# Fitting a minibinder to a DUF2203 family protein

A surface that mixes charged and nonpolar side chains poses two problems at once. A binder has to cover the nonpolar parts closely, and it has to avoid cutting charges off from water without offering them a partner. The target here, a DUF2203 family protein from Actinomycetota, presents such a surface, built mostly from helices. Every structure and every effect on binding described below comes from a prediction model, not from experiment.

Target sequence: MRDPSADPRLYRVRHFTPAEANAELEHVRPLVERLVEHRRAHVAALARQEELEGRIRGNGGGIPPAVLAEATAAVEREARSLARTVDEIAEHGAEVKDLDEGLIDFPALHRGETVLLCWRLGEDEIRYWHRVADGFAGRRPVEELDDSASK

Starting binder, 81 residues: PSKKNINMAFKLRRLLRMLESILEILGGDSTITPVMKEIIIDELEAIVDPDEAKKLKKKVLKAKNIEEIIEFIKEYIEELQ

The binder meets the target with two helices joined by a loop. In the first helix, Lys11 and Arg14 form salt bridges with target Glu53, while Met18, Ile22 and Ile25 lie along the target's helix from Ala79 to Arg84. In the second, Val35, Met36 and Ile39 cover a patch that includes target Leu82, Val86 and Leu99, and Glu38 and Asp42 pair with target Arg39.

Each round mutates the best binder so far, called the template, and is judged against it.

## Round 1: glutamate 38 to arginine

Computed binding is essentially unchanged, and the template stays. Glu38, in the second helix, pairs with target Arg39 but also sits near the like charge of target Asp100. Arginine gives up the salt bridge and brings its own charge near Arg39, so the indifference suggests that this bridge contributes little overall.

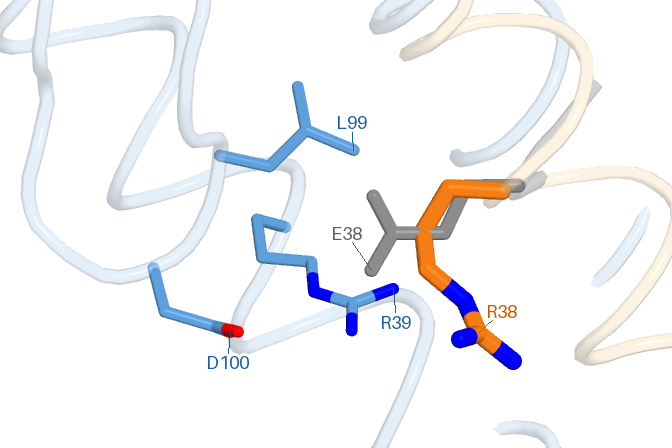
Glutamate 38 to arginine beside target Arg39, Leu99 and Asp100, with the old side chain gray, the new one orange and target residues blue. Each close-up shows one of several predicted models, with close polar atoms joined by dashes; the discussion ignores those that don't recur across predictions.

## Round 2: arginine 14 to glutamine, proline 34 to aspartate, valine 35 to tyrosine, glutamate 38 to arginine

The calculation strongly disfavors this set, which is dropped. The model cannot place the variant reliably, so only the old contacts guide us. Glutamine cannot keep Arg14's salt bridge, and tyrosine may be too large for Val35's place against target Val86, Val96, Lys97 and Leu99. Only the mutation at 38 is known to be tolerated alone.

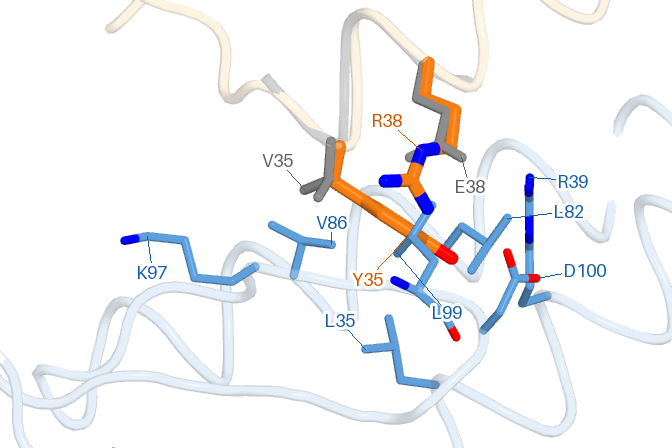
Valine 35 to tyrosine and glutamate 38 to arginine, laid onto the template's pose near target Arg39, Val86, Lys97 and Leu99.

## Round 3: lysine 11 to tyrosine, leucine 26 to glutamate

Computed binding goes down, so neither is kept. Tyr11 rests against target Gln49 and Glu53 and hydrogen-bonds to the latter, but both Lys11's and Arg14's salt bridges to that glutamate disappear. Glu26 puts negative charge near target Asp87, which leucine only grazes. Either change could be costly.

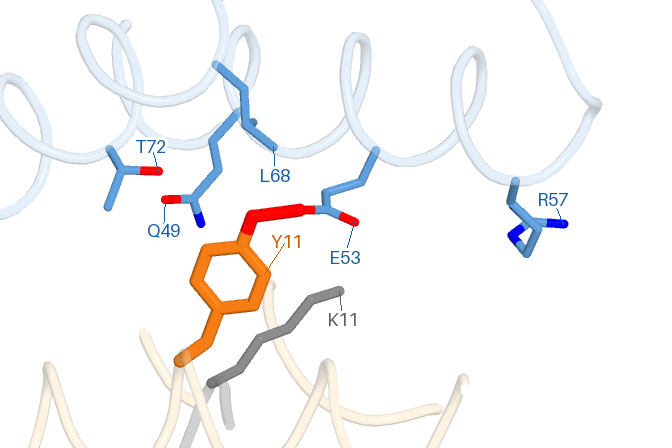
Lysine 11 to tyrosine near target Gln49, Glu53 and Arg57.

## Round 4: glutamate 38 to alanine, glutamate 43 to valine

The pair makes no clear difference to the calculation and is set aside. Ala38 has no lasting target contact, again suggesting that Glu38 is dispensable. Val43 trades a hydrogen bond to target His42 for nonpolar contact with target Val75. Meanwhile, binder Arg14 switches from target Glu53 to Glu76.

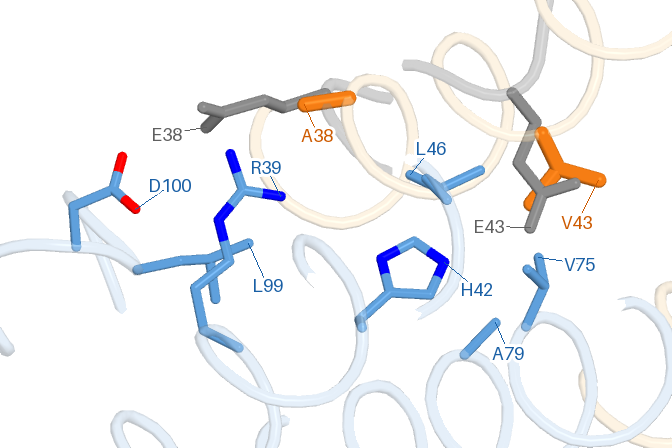
Glutamate 38 to alanine and glutamate 43 to valine, with target Arg39, His42 and Val75.

## Round 5: arginine 14 to valine, arginine 17 to tryptophan, isoleucine 22 to valine, glutamate 38 to aspartate

These mutations are expected to hurt badly and are discarded. No dependable bound structure emerges. Valine removes the charge at 14 and shortens the side chain at 22, which covers target Ala83; Arg17 has no stable contact to lose. The blame cannot be divided.

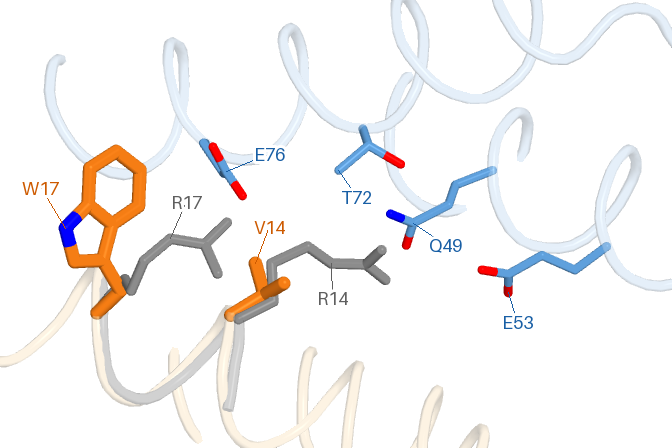
Arginine 14 to valine and arginine 17 to tryptophan, laid onto the template's pose near target Glu53, Thr72 and Glu76.

## Round 6: arginine 14 to tryptophan, alanine 46 to isoleucine

Computed binding falls sharply, leaving the template in place. Trp14 still lies against target Thr72 but cannot form a salt bridge with Glu53. Ile46, in the second helix, reaches target Leu46 and Glu50, while binder Glu43 loses target His42 and binder Ile39 loses target Leu99. The added bulk apparently fails to repay these losses.

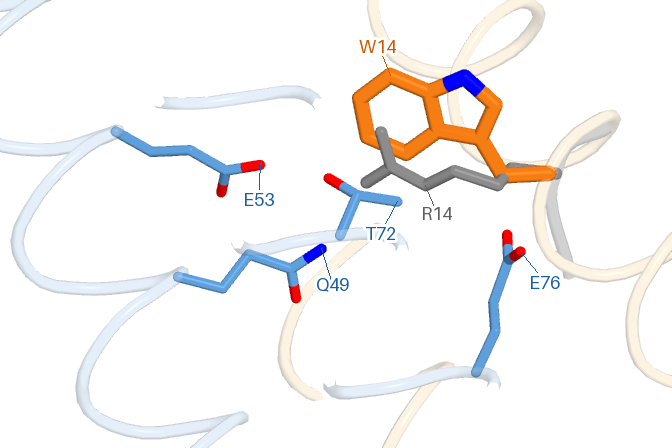
Arginine 14 to tryptophan among target Gln49, Glu53, Thr72 and Glu76.

## Round 7: methionine 36 to tyrosine

Tyrosine is disfavored by the calculation, and methionine stays. Tyr36 keeps the contacts with target Ala83 and Val86 and adds a hydrogen bond to Ala83's backbone. The contacts do not explain the loss; perhaps flexible methionine fits better than a rigid ring.

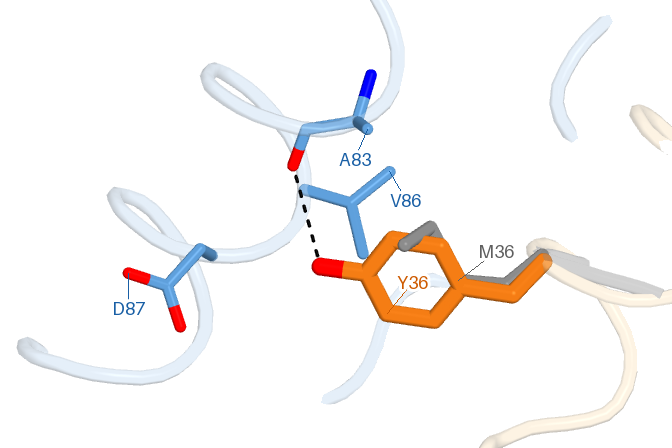
Methionine 36 to tyrosine beside target Ala83, Val86 and Asp87.

## Round 8: arginine 14 to threonine, aspartate 42 to glutamate

The calculation comes out heavily against the pair, which is not retained. The binder's position becomes uncertain. Threonine is short and uncharged, a poor substitute opposite target Glu53, while glutamate lengthens the side chain that pairs with target Arg39.

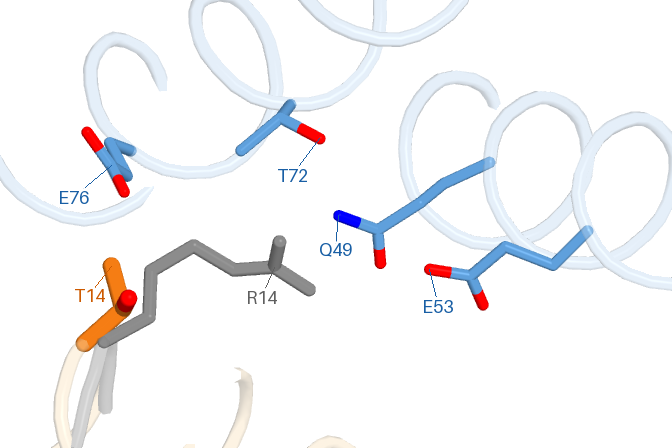
Arginine 14 to threonine, laid onto the template's pose near target Glu53, Thr72 and Glu76.

## Round 9: lysine 11 to tyrosine, aspartate 42 to glutamate

A large drop in computed binding rules this pair out. Glu42 preserves the salt bridge to target Arg39, though possibly with poorer geometry. Tyr11 touches target Thr72 and hydrogen-bonds to Glu53, and binder Arg14 again loses that partner. As in round 3, leaving Glu53 without a countercharge may matter.

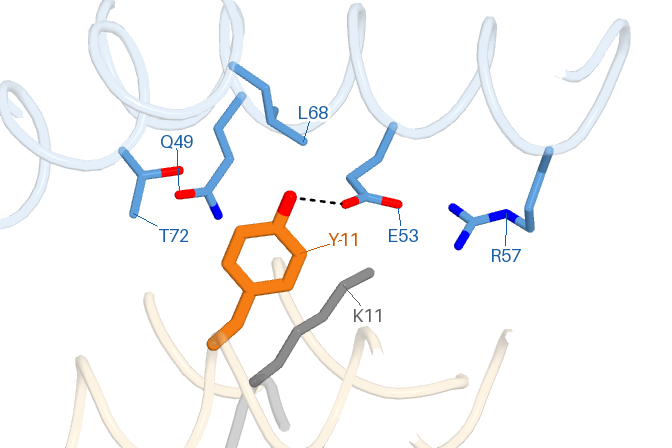
Lysine 11 to tyrosine near target Glu53, Arg57 and Thr72.

## Round 10: aspartate 29 to lysine, alanine 46 to leucine

Computed binding goes up, and this variant becomes the template. In the loop, Asp29 has no regular partner, whereas Lys29 forms salt bridges with target Asp87 and Glu91. Binder Leu46 settles against target Leu46, which alanine scarcely reaches. Both make chemical sense, but their shares of the gain are unknown. Binder Ser21 also gains a hydrogen bond to target Arg80, and Glu38's bridge lapses.

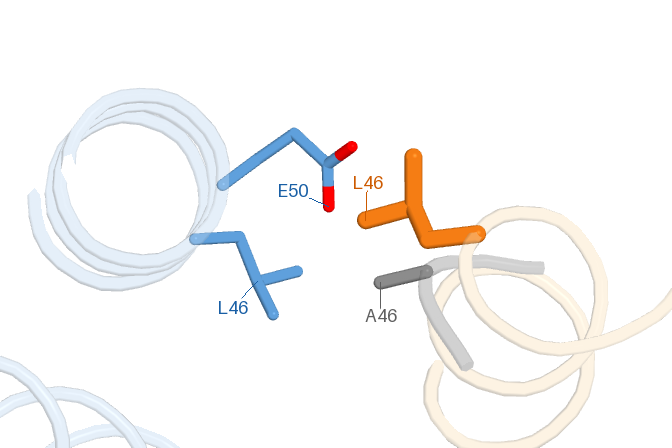
Alanine 46 to leucine opposite target Leu46 and Glu50.

## Round 11: serine 21 to glutamate

This mutation is expected to hurt and is not adopted. Glu21, in the first helix, replaces serine's hydrogen bond to target Arg80 with a salt bridge, but neighboring Ile22 loses contact with that arginine. A new ion pair must repay the cost of shedding water, and this one may not.

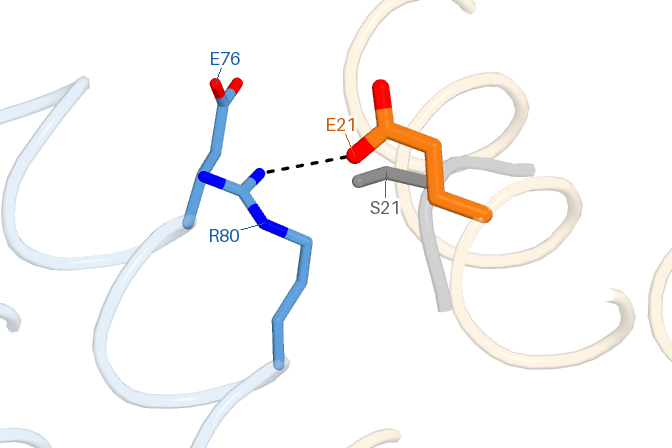
Serine 21 to glutamate near target Glu76 and Arg80.

## Round 12: glutamate 43 to methionine

The calculation disfavors methionine, so the template stands. Glu43 hydrogen-bonds to target His42 and rests on target Leu46, while Met43 only brushes those residues and Val75. A polar contact seems to be given up for little packing, and binder Ser21's hydrogen bond disappears too.

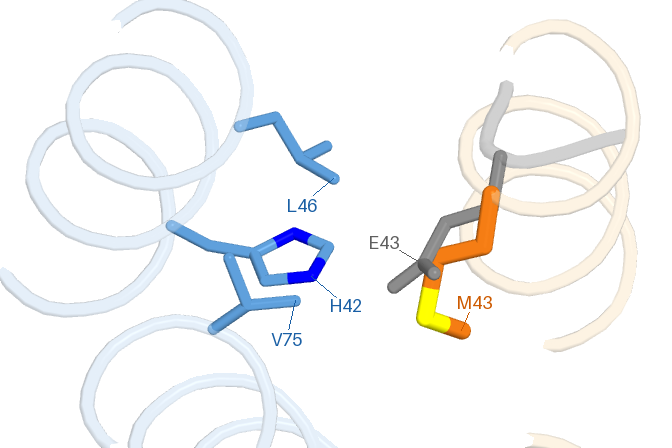
Glutamate 43 to methionine near target His42, Leu46 and Val75.

## Round 13: serine 21 to glutamate, isoleucine 22 to phenylalanine, leucine 23 to lysine, glutamate 43 to methionine

Together these are favored by the calculation, and all are carried forward. Glu21 pairs with target Arg80, Phe22 covers target Ala79 and Ala83, and Lys23 makes no persistent contact. Met43 now lies properly against target Val75 and Ala79. Binder Ile25 gains target Ala83 and Asp87, and binder Arg14 moves from target Glu53 to Glu76.

The mutations at 21 and 43 each lower computed binding alone, so context matters. Small alanines leave room for a ring, and Phe22 may reseat the helices, but it is never tested by itself.

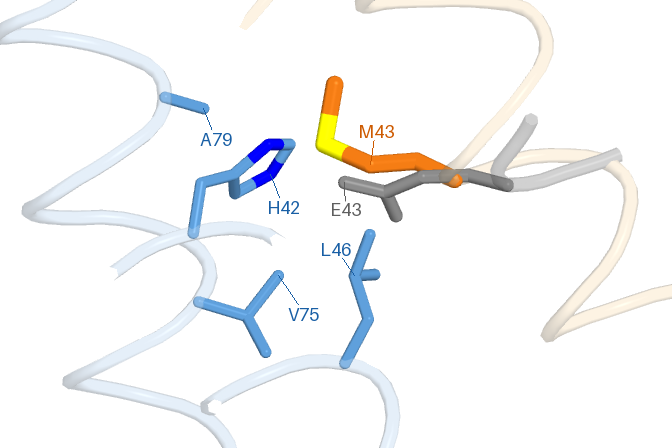
Glutamate 43 to methionine with target His42, Leu46, Val75 and Ala79.

## Round 14: leucine 26 to valine, aspartate 42 to tyrosine

Computed binding goes down steeply, and both are rejected. Val26, like leucine, hardly reaches target Asp87. Tyr42 hydrogen-bonds to target Arg39 but cannot balance its charge as aspartate does. Binder Lys29 also loses target Asp87, and binder Met43 loses target Ala79, suggesting a wider disturbance.

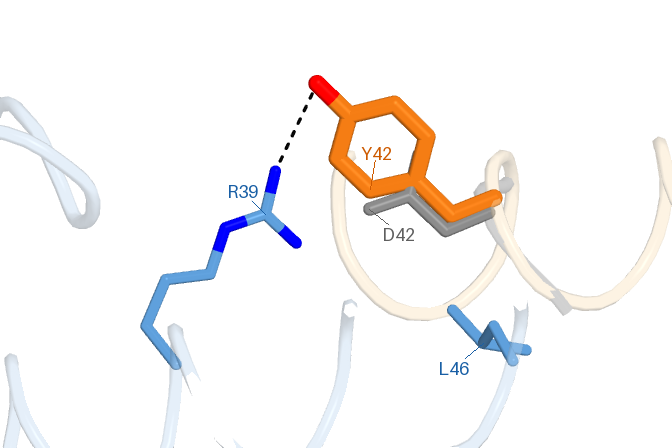
Aspartate 42 to tyrosine beside target Arg39 and Leu46.

## Round 15: methionine 18 to leucine

Leucine is expected to help and enters the template. Met18, in the first helix, lies against target Glu76 and Ala79; Leu18 lies against Glu76 and Arg80. Those charged residues have hydrocarbon stems, which the branched, less flexible leucine may fit at a smaller cost in motion.

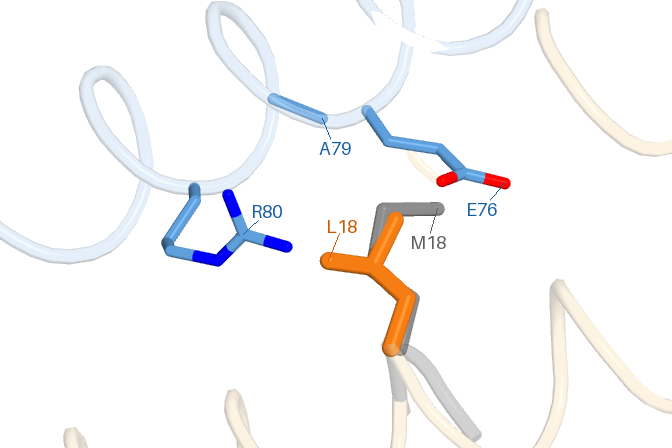
Methionine 18 to leucine against target Glu76, Ala79 and Arg80.

## Round 16: glutamate 21 to valine, proline 34 to lysine

The pair is strongly disfavored and goes no further. Val21 still touches target Arg80 but offers neither a charge nor a side-chain hydrogen bond. Lys34 loses proline's faint contact with target Glu95, and binder Glu38 parts from target Arg39. Losing proline's backbone rigidity could also contribute.

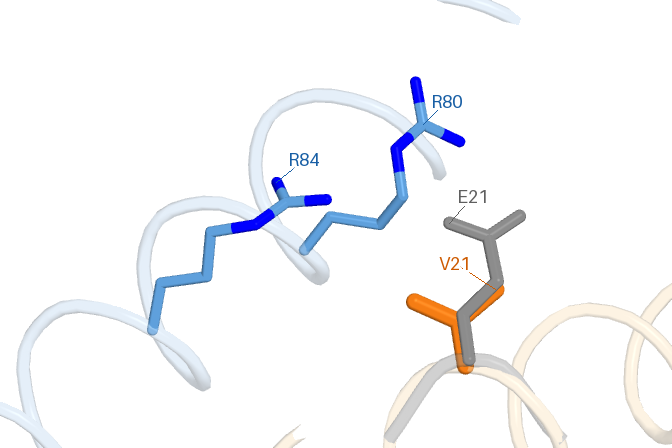
Glutamate 21 to valine near target Arg80 and Arg84.

## Round 17: lysine 3 to glutamate, serine 30 to threonine

Computed binding stays about level, and the template is unchanged. Neither position, one early in the first helix and one in the loop, engages the target consistently before or after.

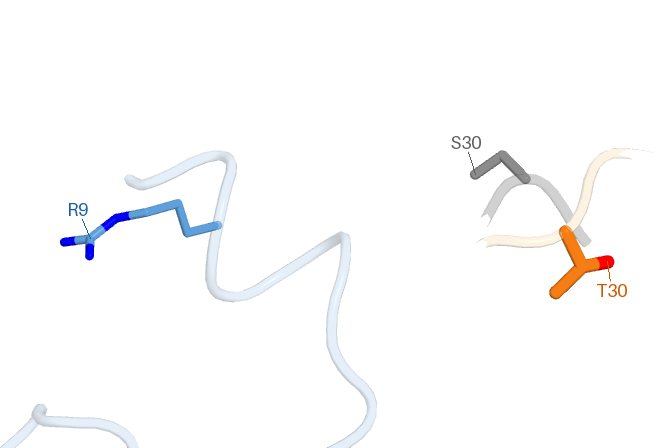
Serine 30 to threonine, shown with target Arg9.

## Round 18: threonine 31 to asparagine, isoleucine 32 to valine

The calculation is indifferent, so neither is taken up. These loop positions have no sustained target contact in either version, which fits the result.

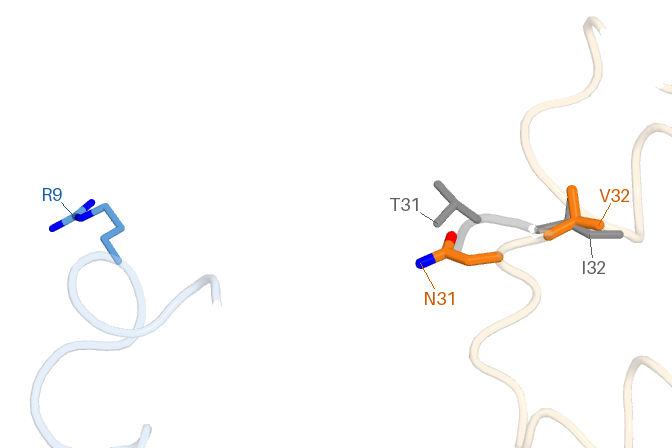
Threonine 31 to asparagine and isoleucine 32 to valine, shown with target Arg9.

## The resulting design

The best design is the round 15 template, which carries Leu18, Glu21, Phe22, Lys23, Lys29, Met43 and Leu46. Its predicted binding is far better than the starting binder's, and its interface is modelled with confidence.

Final sequence: PSKKNINMAFKLRRLLRLLEEFKEILGGKSTITPVMKEIIIDMLELIVDPDEAKKLKKKVLKAKNIEEIIEFIKEYIEELQ

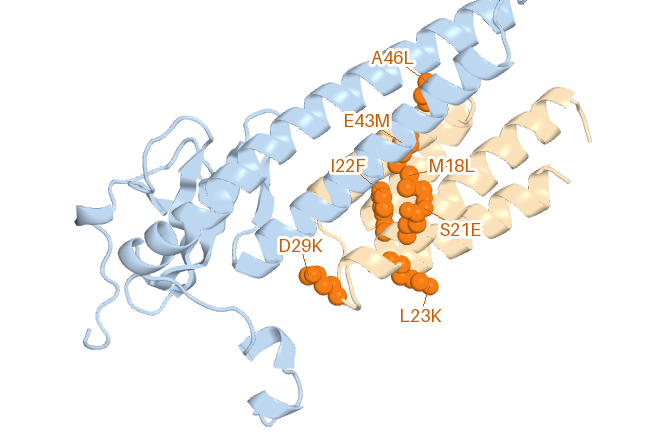
The whole final complex, with the target pale blue, the binder pale orange and side chains that differ from the start as orange spheres.

## What this target wants from a binder

The predictions favor a nonpolar center. Binder Leu18, Phe22, Ile25 and Met43 cover the target's helix around Val75, Ala79 and Ala83, while binder Val35, Met36 and Ile39 cover target Leu82, Val86 and Leu99. Leucine at binder position 46 meets target Leu46. Single mutations support leucine over methionine at 18 and methionine over tyrosine at 36.

Around that center, they favor matched charges: binder Lys11 and Arg14 for target Glu53 and Glu76, binder Lys29 for target Asp87 and Glu91, and binder Asp42 for target Arg39. Glu21, opposite target Arg80, is favored only in combination, as is Met43. Binder positions 3, 30 to 32 and 38 tolerate the substitutions tried.

The calculations argue against replacing binder Lys11, Arg14 or Asp42: every such variant fares worse, though each carries other mutations too. They also caution against tyrosine at 35, an acid at 26 beside target Asp87, and valine in place of Glu21, all likewise seen only alongside other changes.